# Shaping a minibinder against a plant glutathione peroxidase

The target, a glutathione peroxidase from Apioideae: MGASPSVPEKTVYEFTVKDIKNQDVDLSIYKGKVLLIVNVASKCGFTNSNYKELTELYNRYRKGKEFEILAFPCNQFLYQEPGSGEDAHQFACQRFKAEYPVFQKVRVNGPTASPLYKFLKSNSKSTFWGNSIKWNFTKFLINKEGHVIQRYAPTTTPLAIEADILRALGEHCDEG

The starting binder, 63 residues long: DDPEQKDLKYIETLFIKLVDYLEKKGGDIEENMQKVFEKYKLTESQRELMRKIMEDYLKNVNQ

Predicted complex (target, then binder):
């Protein structure tokens, strides 16, 4: 975790991603929302439990329109997402009723990693092993101002993040 | 779901715990993987799966 420079920190709103139709989506459209960003896969041991809980979590907080889940299919972990981004989207929607966005496939590690993921990794806690994404279903929580709050391991279930989501939703904007 | 899916989740869980341990304490990957094999009495097929996962992960982070 590097310096705390005097210049403004970057936010997720500086990034553009591709939807399943390869159309640009400027993440600034999510300003004001708490975001849970997750790399997903359809053939992982964590797939069923994570998708089920992601959908439950989304349904709990969708009415306020201040929470969004952004899912990014990734084939970098044991090739557990072999299909197209459209196949991944269809799997999530049909099997788990995912109504949150599922974007085009990305890479999350290595020199060709998505710029969004390079940002996410650099803006979360460094570990002894560096900041690489360890496996499918790594989660990043983003506050309403676009800053990374926390990174969660694949073994941290989506519902286990609920308390942090509630805090990030700013139940009270006391400091303002 | 099926037994293979449950076995995959189990081995992936042990892998994540092993990597978390190595992040905090350091140490030799192979040595610690062997300790996991013995502690959890993994079958040969389970050991092979964990090695494959670890190899894939290490290649992944070096790309």
């Amino acid at each position: 975790m590097g310096a705390s420079p005097s210049v403004p920190e970057k936010t997720v709103y500086e990034f553009t991603v591709k939807d399943i139709k390869n159309q640009d989506v400027d993440l600034s459209i999510y300003k004001g929302k708490v975001l849970l960003i997750v790399n997903v896969a359809s053939k992982c041991g964590f797939t069923n439990s994570n998708y089920k809980e992601l959908t439950e979590l989304y349904n709990r907080y969708r009415k306020g329109k201040e929470f969004e889940i952004l899912a990014f299919p990734c084939n970098q972990f044991l090739y557990q997402e072999p299909g197209s981004g459209e196949d991944a989207h269809q799997f999530a929607c049909q099997r788990f009723k995912a109504e949150y966005p599922v974007f085009q496939k990305v890479r999350v590690n290595g020199p060709t990693a998505s710029p969004l993921y390079k940002f996410l990794k650099s803006n979360s806690k460094s570990t002894f092993w560096g900041n690489s994404i360890k496996w499918n279903f790594t989660k990043f929580l983003i506050n309403k101002e676009g800053h990374v709050i926390q990174r969660y391991a694949p073994t941290t279930t989506p519902l286990a993040i609920e308390a942090d989501i509630l805090r990030a939703l700013g139940e009270h904007c006391d400091e303002g | 779901d099926d037994p293979e899916q449950k076995d995959l989740k189990y081995i992936e869980t042990l892998f994540i715990k092993l990597v978390d341990y190595l992040e905090k304490k350091g140490g030799d990957i192979e040595e610690n993987m062997q300790k996991v094999f013995e502690k959890y009495k993994l079958t040969e097929s389970q050991r092979e799966l964990m090695r494959k996962i670890m190899e894939d992960y290490l290649k992944n982070v070096n790309q």

The site consists mostly of target loops, which offer backbone groups for hydrogen bonding, the hydrophobic side chains of F46, L78, W129 and W135, and the positive charge of K134. The binder meets it mainly with helices 1 and 3.

All structures and effects on binding here are a prediction model's presumably sensible guesses, not measurements. Each variant makes its swaps in the incumbent, the best design so far, and they carry forward only if it becomes the new incumbent.

## Helix 1 at the target's G45, and the helix 3 flank

What happens when the binder takes L8F and E12P?

The variant underperforms in silico. The binder's E12 hydrogen-bonds to the target's G45 backbone and Q80, while lying against F46 and W135. Proline keeps only the W135 contact and may also strain the helix. The binder's F8 merely grazes target G45, where leucine rests on both C44 and G45, so either swap could be responsible.

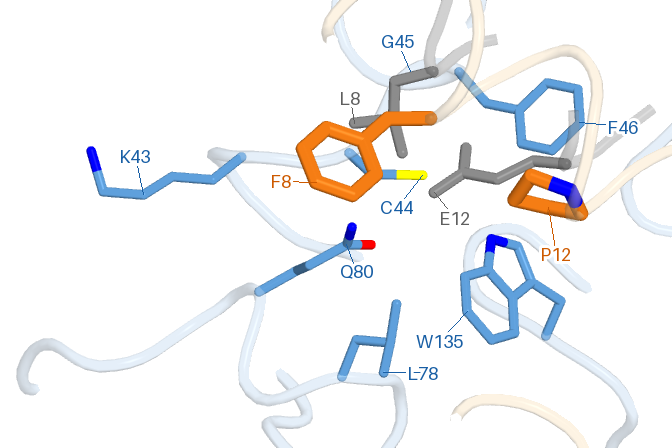
E12P and L8F, with old side chains gray, new ones orange, and target residues, including C44, G45, Q80 and W135, blue. Only one of the repeated predictions is pictured each time, with dashes for its possible hydrogen bonds; only those that persist from model to model count as bonds in the text.

How do E12I and L58A fare?

They bring a large predicted loss. Isoleucine still lies against the target's F46 and W135, but its side chain cannot hydrogen-bond to G45 or Q80. The binder's L58 has only a glancing contact with target W129 to give up, making the missing bonds the likelier cause.

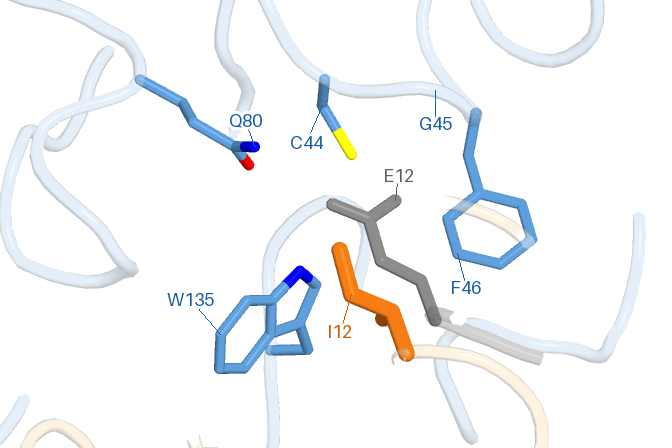
E12I beside the target's G45, F46, Q80 and W135.

What comes of combining E12Q, G26A, N60Y and V61F?

This variant underperforms badly in silico. The model cannot place the binder reliably, so no new contacts can be read. Position 12 loses its charge, and bulky rings replace smaller side chains facing the target's Q76, N109 and S132; any of these might matter.

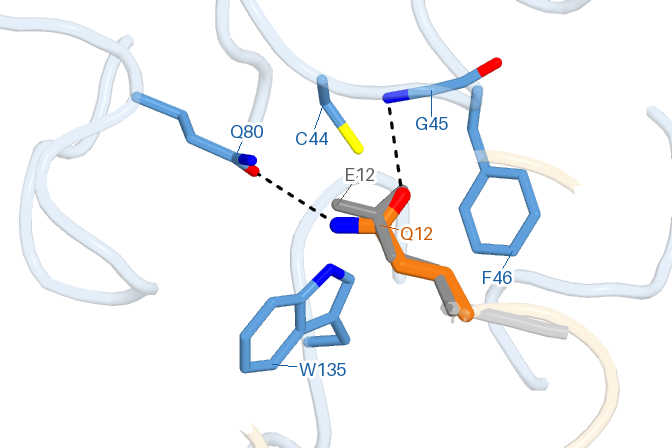
E12Q with target residues G45, F46, Q80 and W135.

What if two glutamates are shortened, with E12D and E23D?

The predicted loss is large. The binder's D12 still bonds to the target's G45 backbone but no longer reaches Q80 or F46. Its D23 trades a salt bridge with target K134 for hydrogen bonds to T127 and the backbone of F128 and W129. Both charges are preserved, which suggests that reach matters.

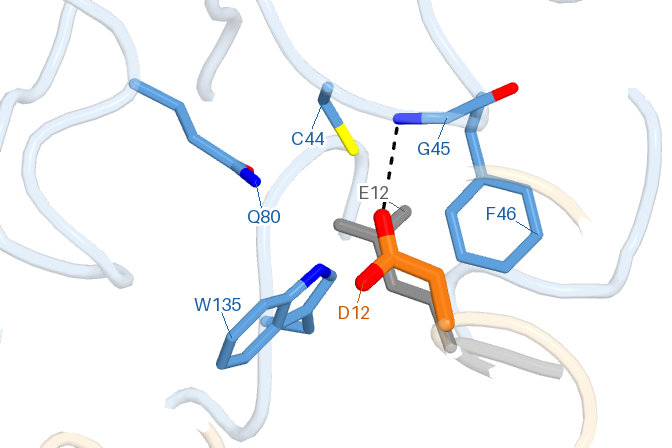
E12D near the target's G45, F46, Q80 and W135.

And E12D together with E23Q, L58F and Q63N?

In silico, it underperforms by a wide margin. Its placement is too uncertain for contacts to explain why, though a shorter acid at binder position 12 and a neutral residue opposite the target's K134 are plausible costs.

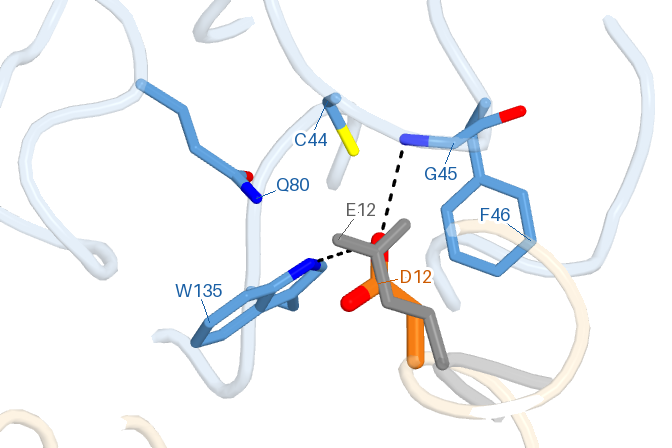
E12D among target residues C44, G45, F46, Q80 and W135.

What do I53L and Q63E do?

They produce a predicted loss. The binder's L53 keeps contact with target W135 and adds L78, while its E63 forms a salt bridge with target R107. These apparently helpful additions leave the result unexplained.

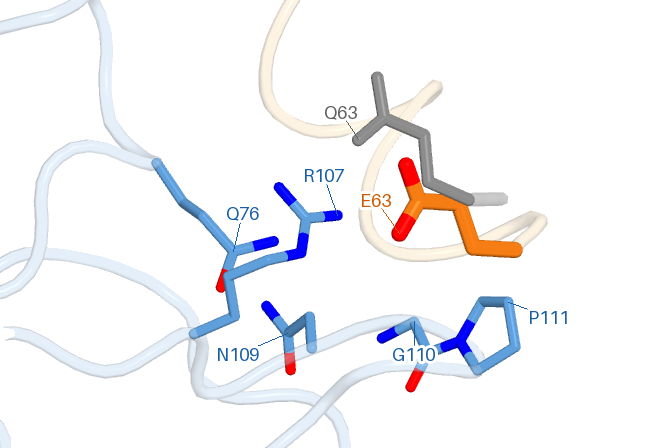
Q63E beside the target's R107, N109, G110 and P111.

How does E12D do when paired with K52I?

A large predicted loss follows, with no dependable binding geometry. In the incumbent, the binder's K52 leans on target L78, so its replacement may contribute. Still, the shortened acid is common to this and the earlier E12D losses.

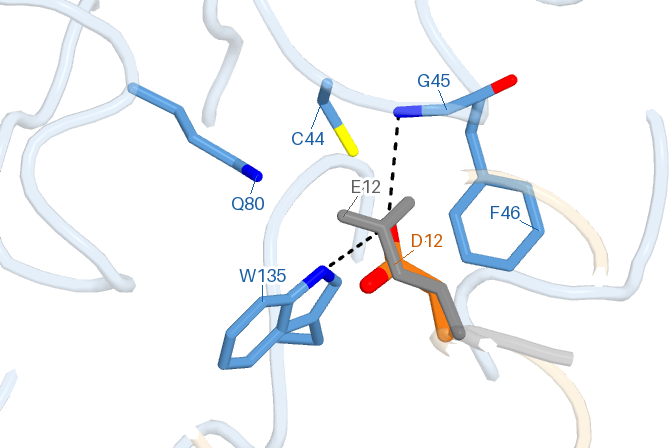
E12D shown with the target's G45, F46, Q80 and W135.

What about E12L with L22F?

The pair underperforms heavily in silico, and the model settles on no trustworthy arrangement. Leucine cannot supply glutamate's side-chain hydrogen bonds, and phenylalanine changes the shape offered to the target's W129. Their effects cannot be separated.

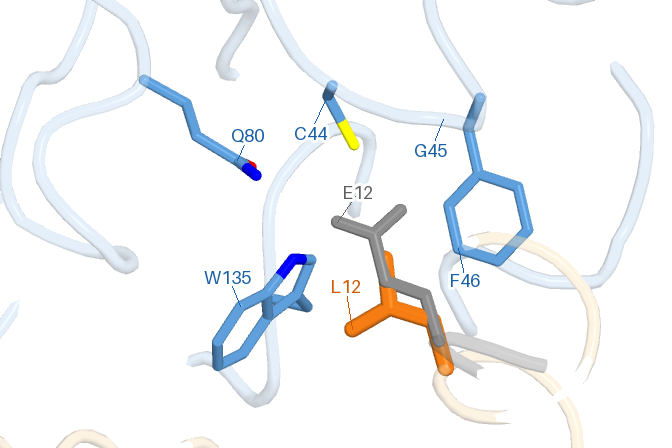
E12L near target residues G45, F46, Q80 and W135.

What follows from Q5E and K6R?

The prediction is essentially unchanged, so the starting design remains the incumbent. Binder position 5 shifts its hydrogen bond from the target's C44 backbone to N48, perhaps an even exchange. Position 6 makes no lasting contact either way.

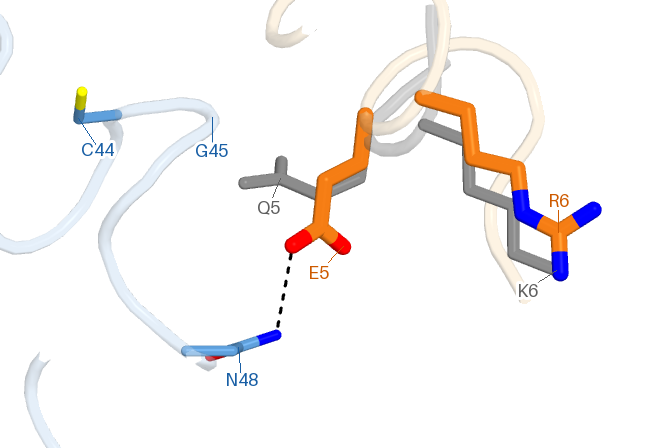
Q5E and K6R with the target's C44, G45 and N48.

## Around the target's L78, W129 and W135

How does helix 3 respond to D56S and Y57W?

The variant outperforms in silico and becomes the incumbent. The binder's S56 retains aspartate's packing and hydrogen bond to the backbone at target L78. Its W57 lies against the target's W129 and K134, as tyrosine does, and adds a hydrogen bond to the K134 backbone. Tryptophan's broad ring and NH donor plausibly suit this loop, though serine may share the credit.

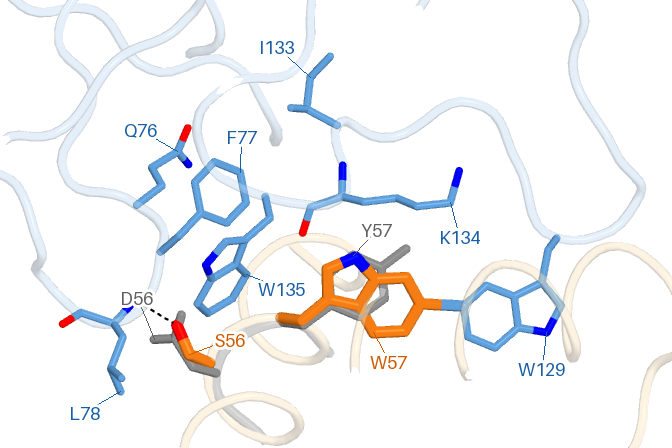
D56S and Y57W beside the target's L78, W129, K134 and W135.

Where do L22F and I29K lead?

They lead to a predicted loss. The binder's L22 and I29 both rest against target W129, and neither replacement holds a steady contact. That ring seems to prefer the original aliphatic partners.

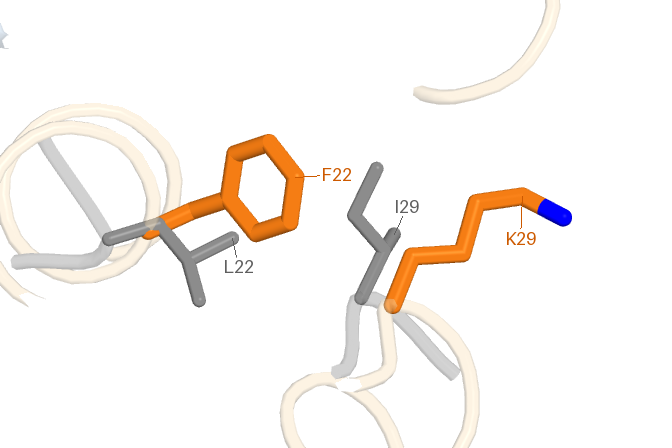
L22F and I29K, with the old binder overlaid on the new pose and no target residue near enough to draw.

What is the effect of K52R and L58K?

The result is a predicted gain, and both swaps join the incumbent. The binder's R52 settles against target L78, which lysine only brushes in the preceding incumbent, while its K58 has no steady partner. Elsewhere, binder E23 gains a hydrogen bond to target T127, and binder F15 leaves target W135. Arginine's longer reach may help, but is not tested alone.

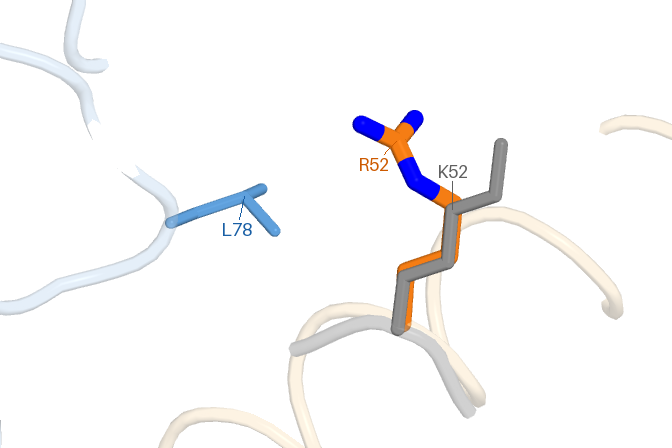
K52R next to the target's L78.

How do E12Q and R52Y compare with that incumbent?

They underperform sharply in silico. The binder's Y52 keeps the contact with target L78. Its Q12 still hydrogen-bonds to the target's W135 but loses G45, Q80 and F46, and the binder's Q5 and L8 lose their contacts too. Glutamine has about glutamate's length, so the carboxylate, with two accepting oxygens, appears important.

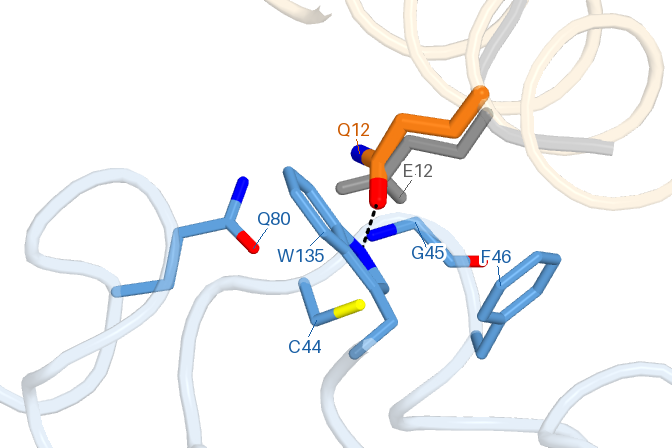
E12Q beside the target's G45, F46, Q80 and W135.

What results from L8Q, I16L, I53N and W57N together?

The outcome is a large predicted loss. The binder's N57 bonds to the target's K134 backbone but gives up tryptophan's packing against W129, K134 and W135. Binder L16 and N53 keep their predecessors' partners, while Q8 trades contact with target C44 for a bond to the K43 backbone. Lost hydrophobic surface is a reasonable explanation, without singling out one swap.

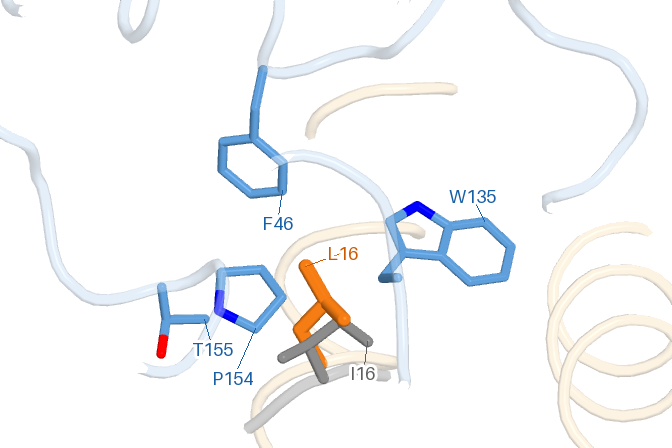
I16L among the target's F46, W135, P154 and T155.

## The target's Q76 and N109 loops

What happens with D2S, K17M, V19E and N60S?

This set outperforms in silico and is carried forward as the incumbent. The binder's S60 gives up asparagine's bond to the target's Q76 backbone, but hydrogen-bonds to N109 and pairs backbone to backbone with G110. A smaller side chain may let that loop approach. Binder position 19 moves from target W129 to K134, putting an acid near a positive charge, while S2 and M17 make no steady contact. The credit could be shared.

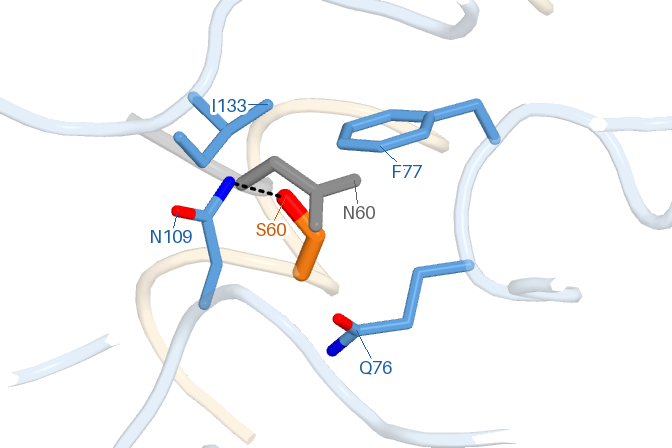
N60S with the target's Q76, F77, N109 and I133.

How do the branched replacements L22I and S56V perform?

They give a predicted loss. The hydroxyl of binder S56 can bond to backbone groups, here those of the target's Q76 and L78; valine only nestles against F77 and L78. The binder's I22 also slips to a marginal contact with target W129, so both changes may cost something.

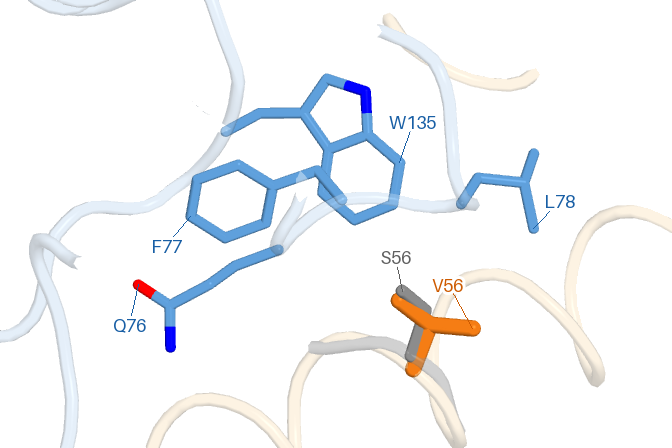
S56V beside the target's Q76, F77, L78 and W135.

## The surface around the target's F46 and W135

What do N32E and I53S bring?

The variant is about level in silico, and the incumbent stays. The binder's S53 still touches target W135, and its F15 regains contact with that ring, possibly making up for the smaller side chain. Binder S56 rearranges its contacts, and E32 has no steady ones.

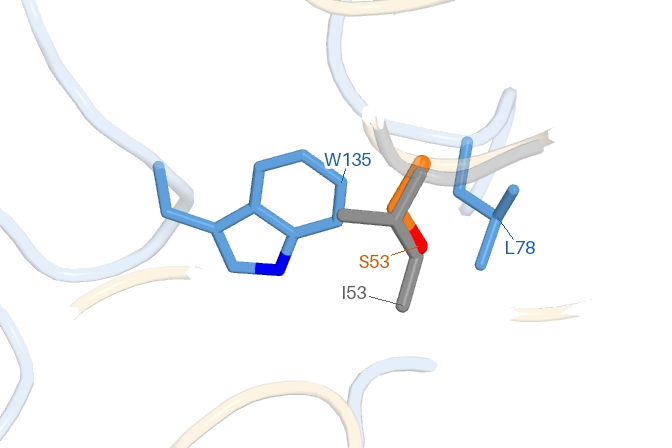
I53S near the target's L78 and W135.

What if helix 1 takes K9D and I16L?

The design underperforms in silico. Both positions keep their target partners, but a salt bridge between binder D20 and target K134 disappears. The reversed charge or leucine's different branching might shift the helix, though the direct contacts do not reveal a cause.

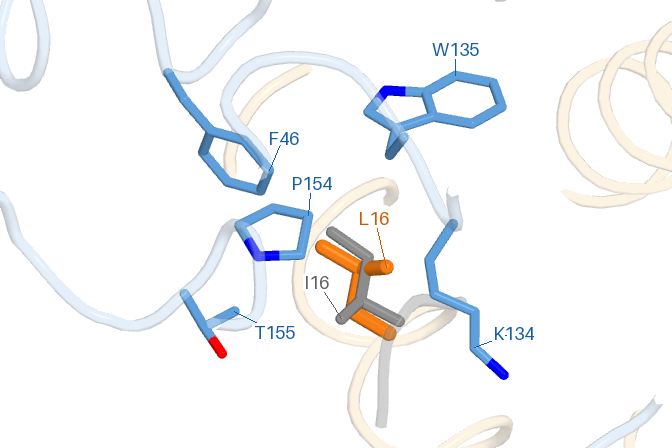
I16L with the target's F46, K134, W135, P154 and T155.

How does I53S fare alongside D7T?

There is no appreciable predicted change, and neither swap is kept. Binder position 7 has no steady target contact. Again the binder's S53 and F15 both meet target W135, suggesting that isoleucine is dispensable at position 53.

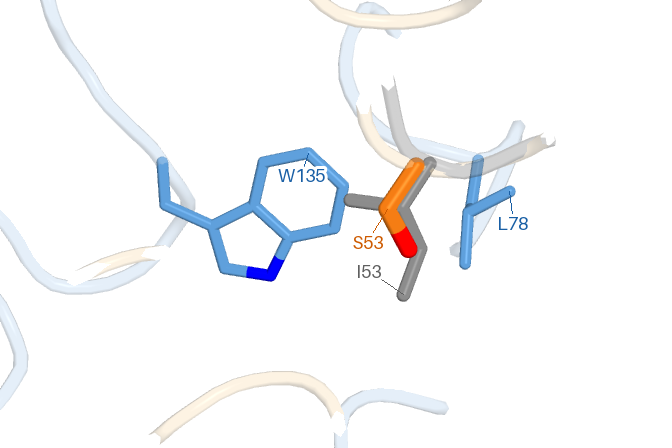
I53S beside target residues L78 and W135.

## The whole interface

The best design overall carries D2S, K17M, V19E, K52R, D56S, Y57W, L58K and N60S. It far outperforms the start in silico, and its interface is confidently predicted.

Its sequence: DSPEQKDLKYIETLFIMLEDYLEKKGGDIEENMQKVFEKYKLTESQRELMRRIMESWKKSVNQ

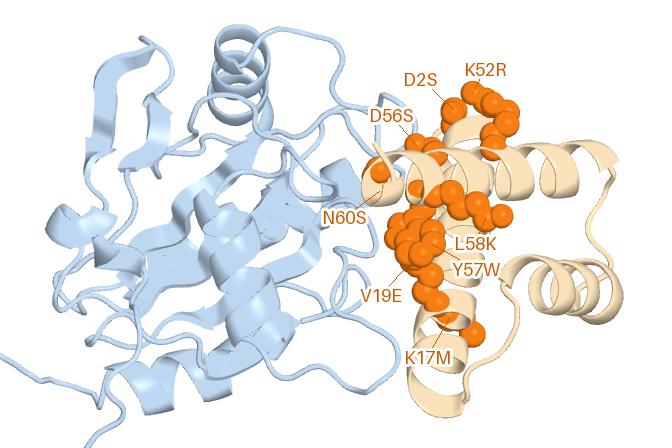
The final complex, with the target pale blue, the binder pale orange, and side chains that differ from the start as orange spheres.

What does this target want from a binder?

Because the swaps come in groups, each preference is an inference. The predictions most consistently favor glutamate at binder position 12, where it hydrogen-bonds to the target's G45 backbone, Q80 and W135. Along the same helix, they favor isoleucine at 16 against the target's F46, W135, P154 and T155, leucine at 22 against W129, and acids at 19, 20 and 23 around K134.

On helix 3, they favor arginine at 52 beside the target's L78, tryptophan at 57 along I133 and K134, and small, hydrogen-bonding serines at 56 and 60 against the Q76 and N109 loops. Position 53 accepts either isoleucine or serine.

The predictions argue against shortening or neutralizing the binder's E12, reshaping its I16 or L22, and removing the S56 hydroxyl or the W57 ring.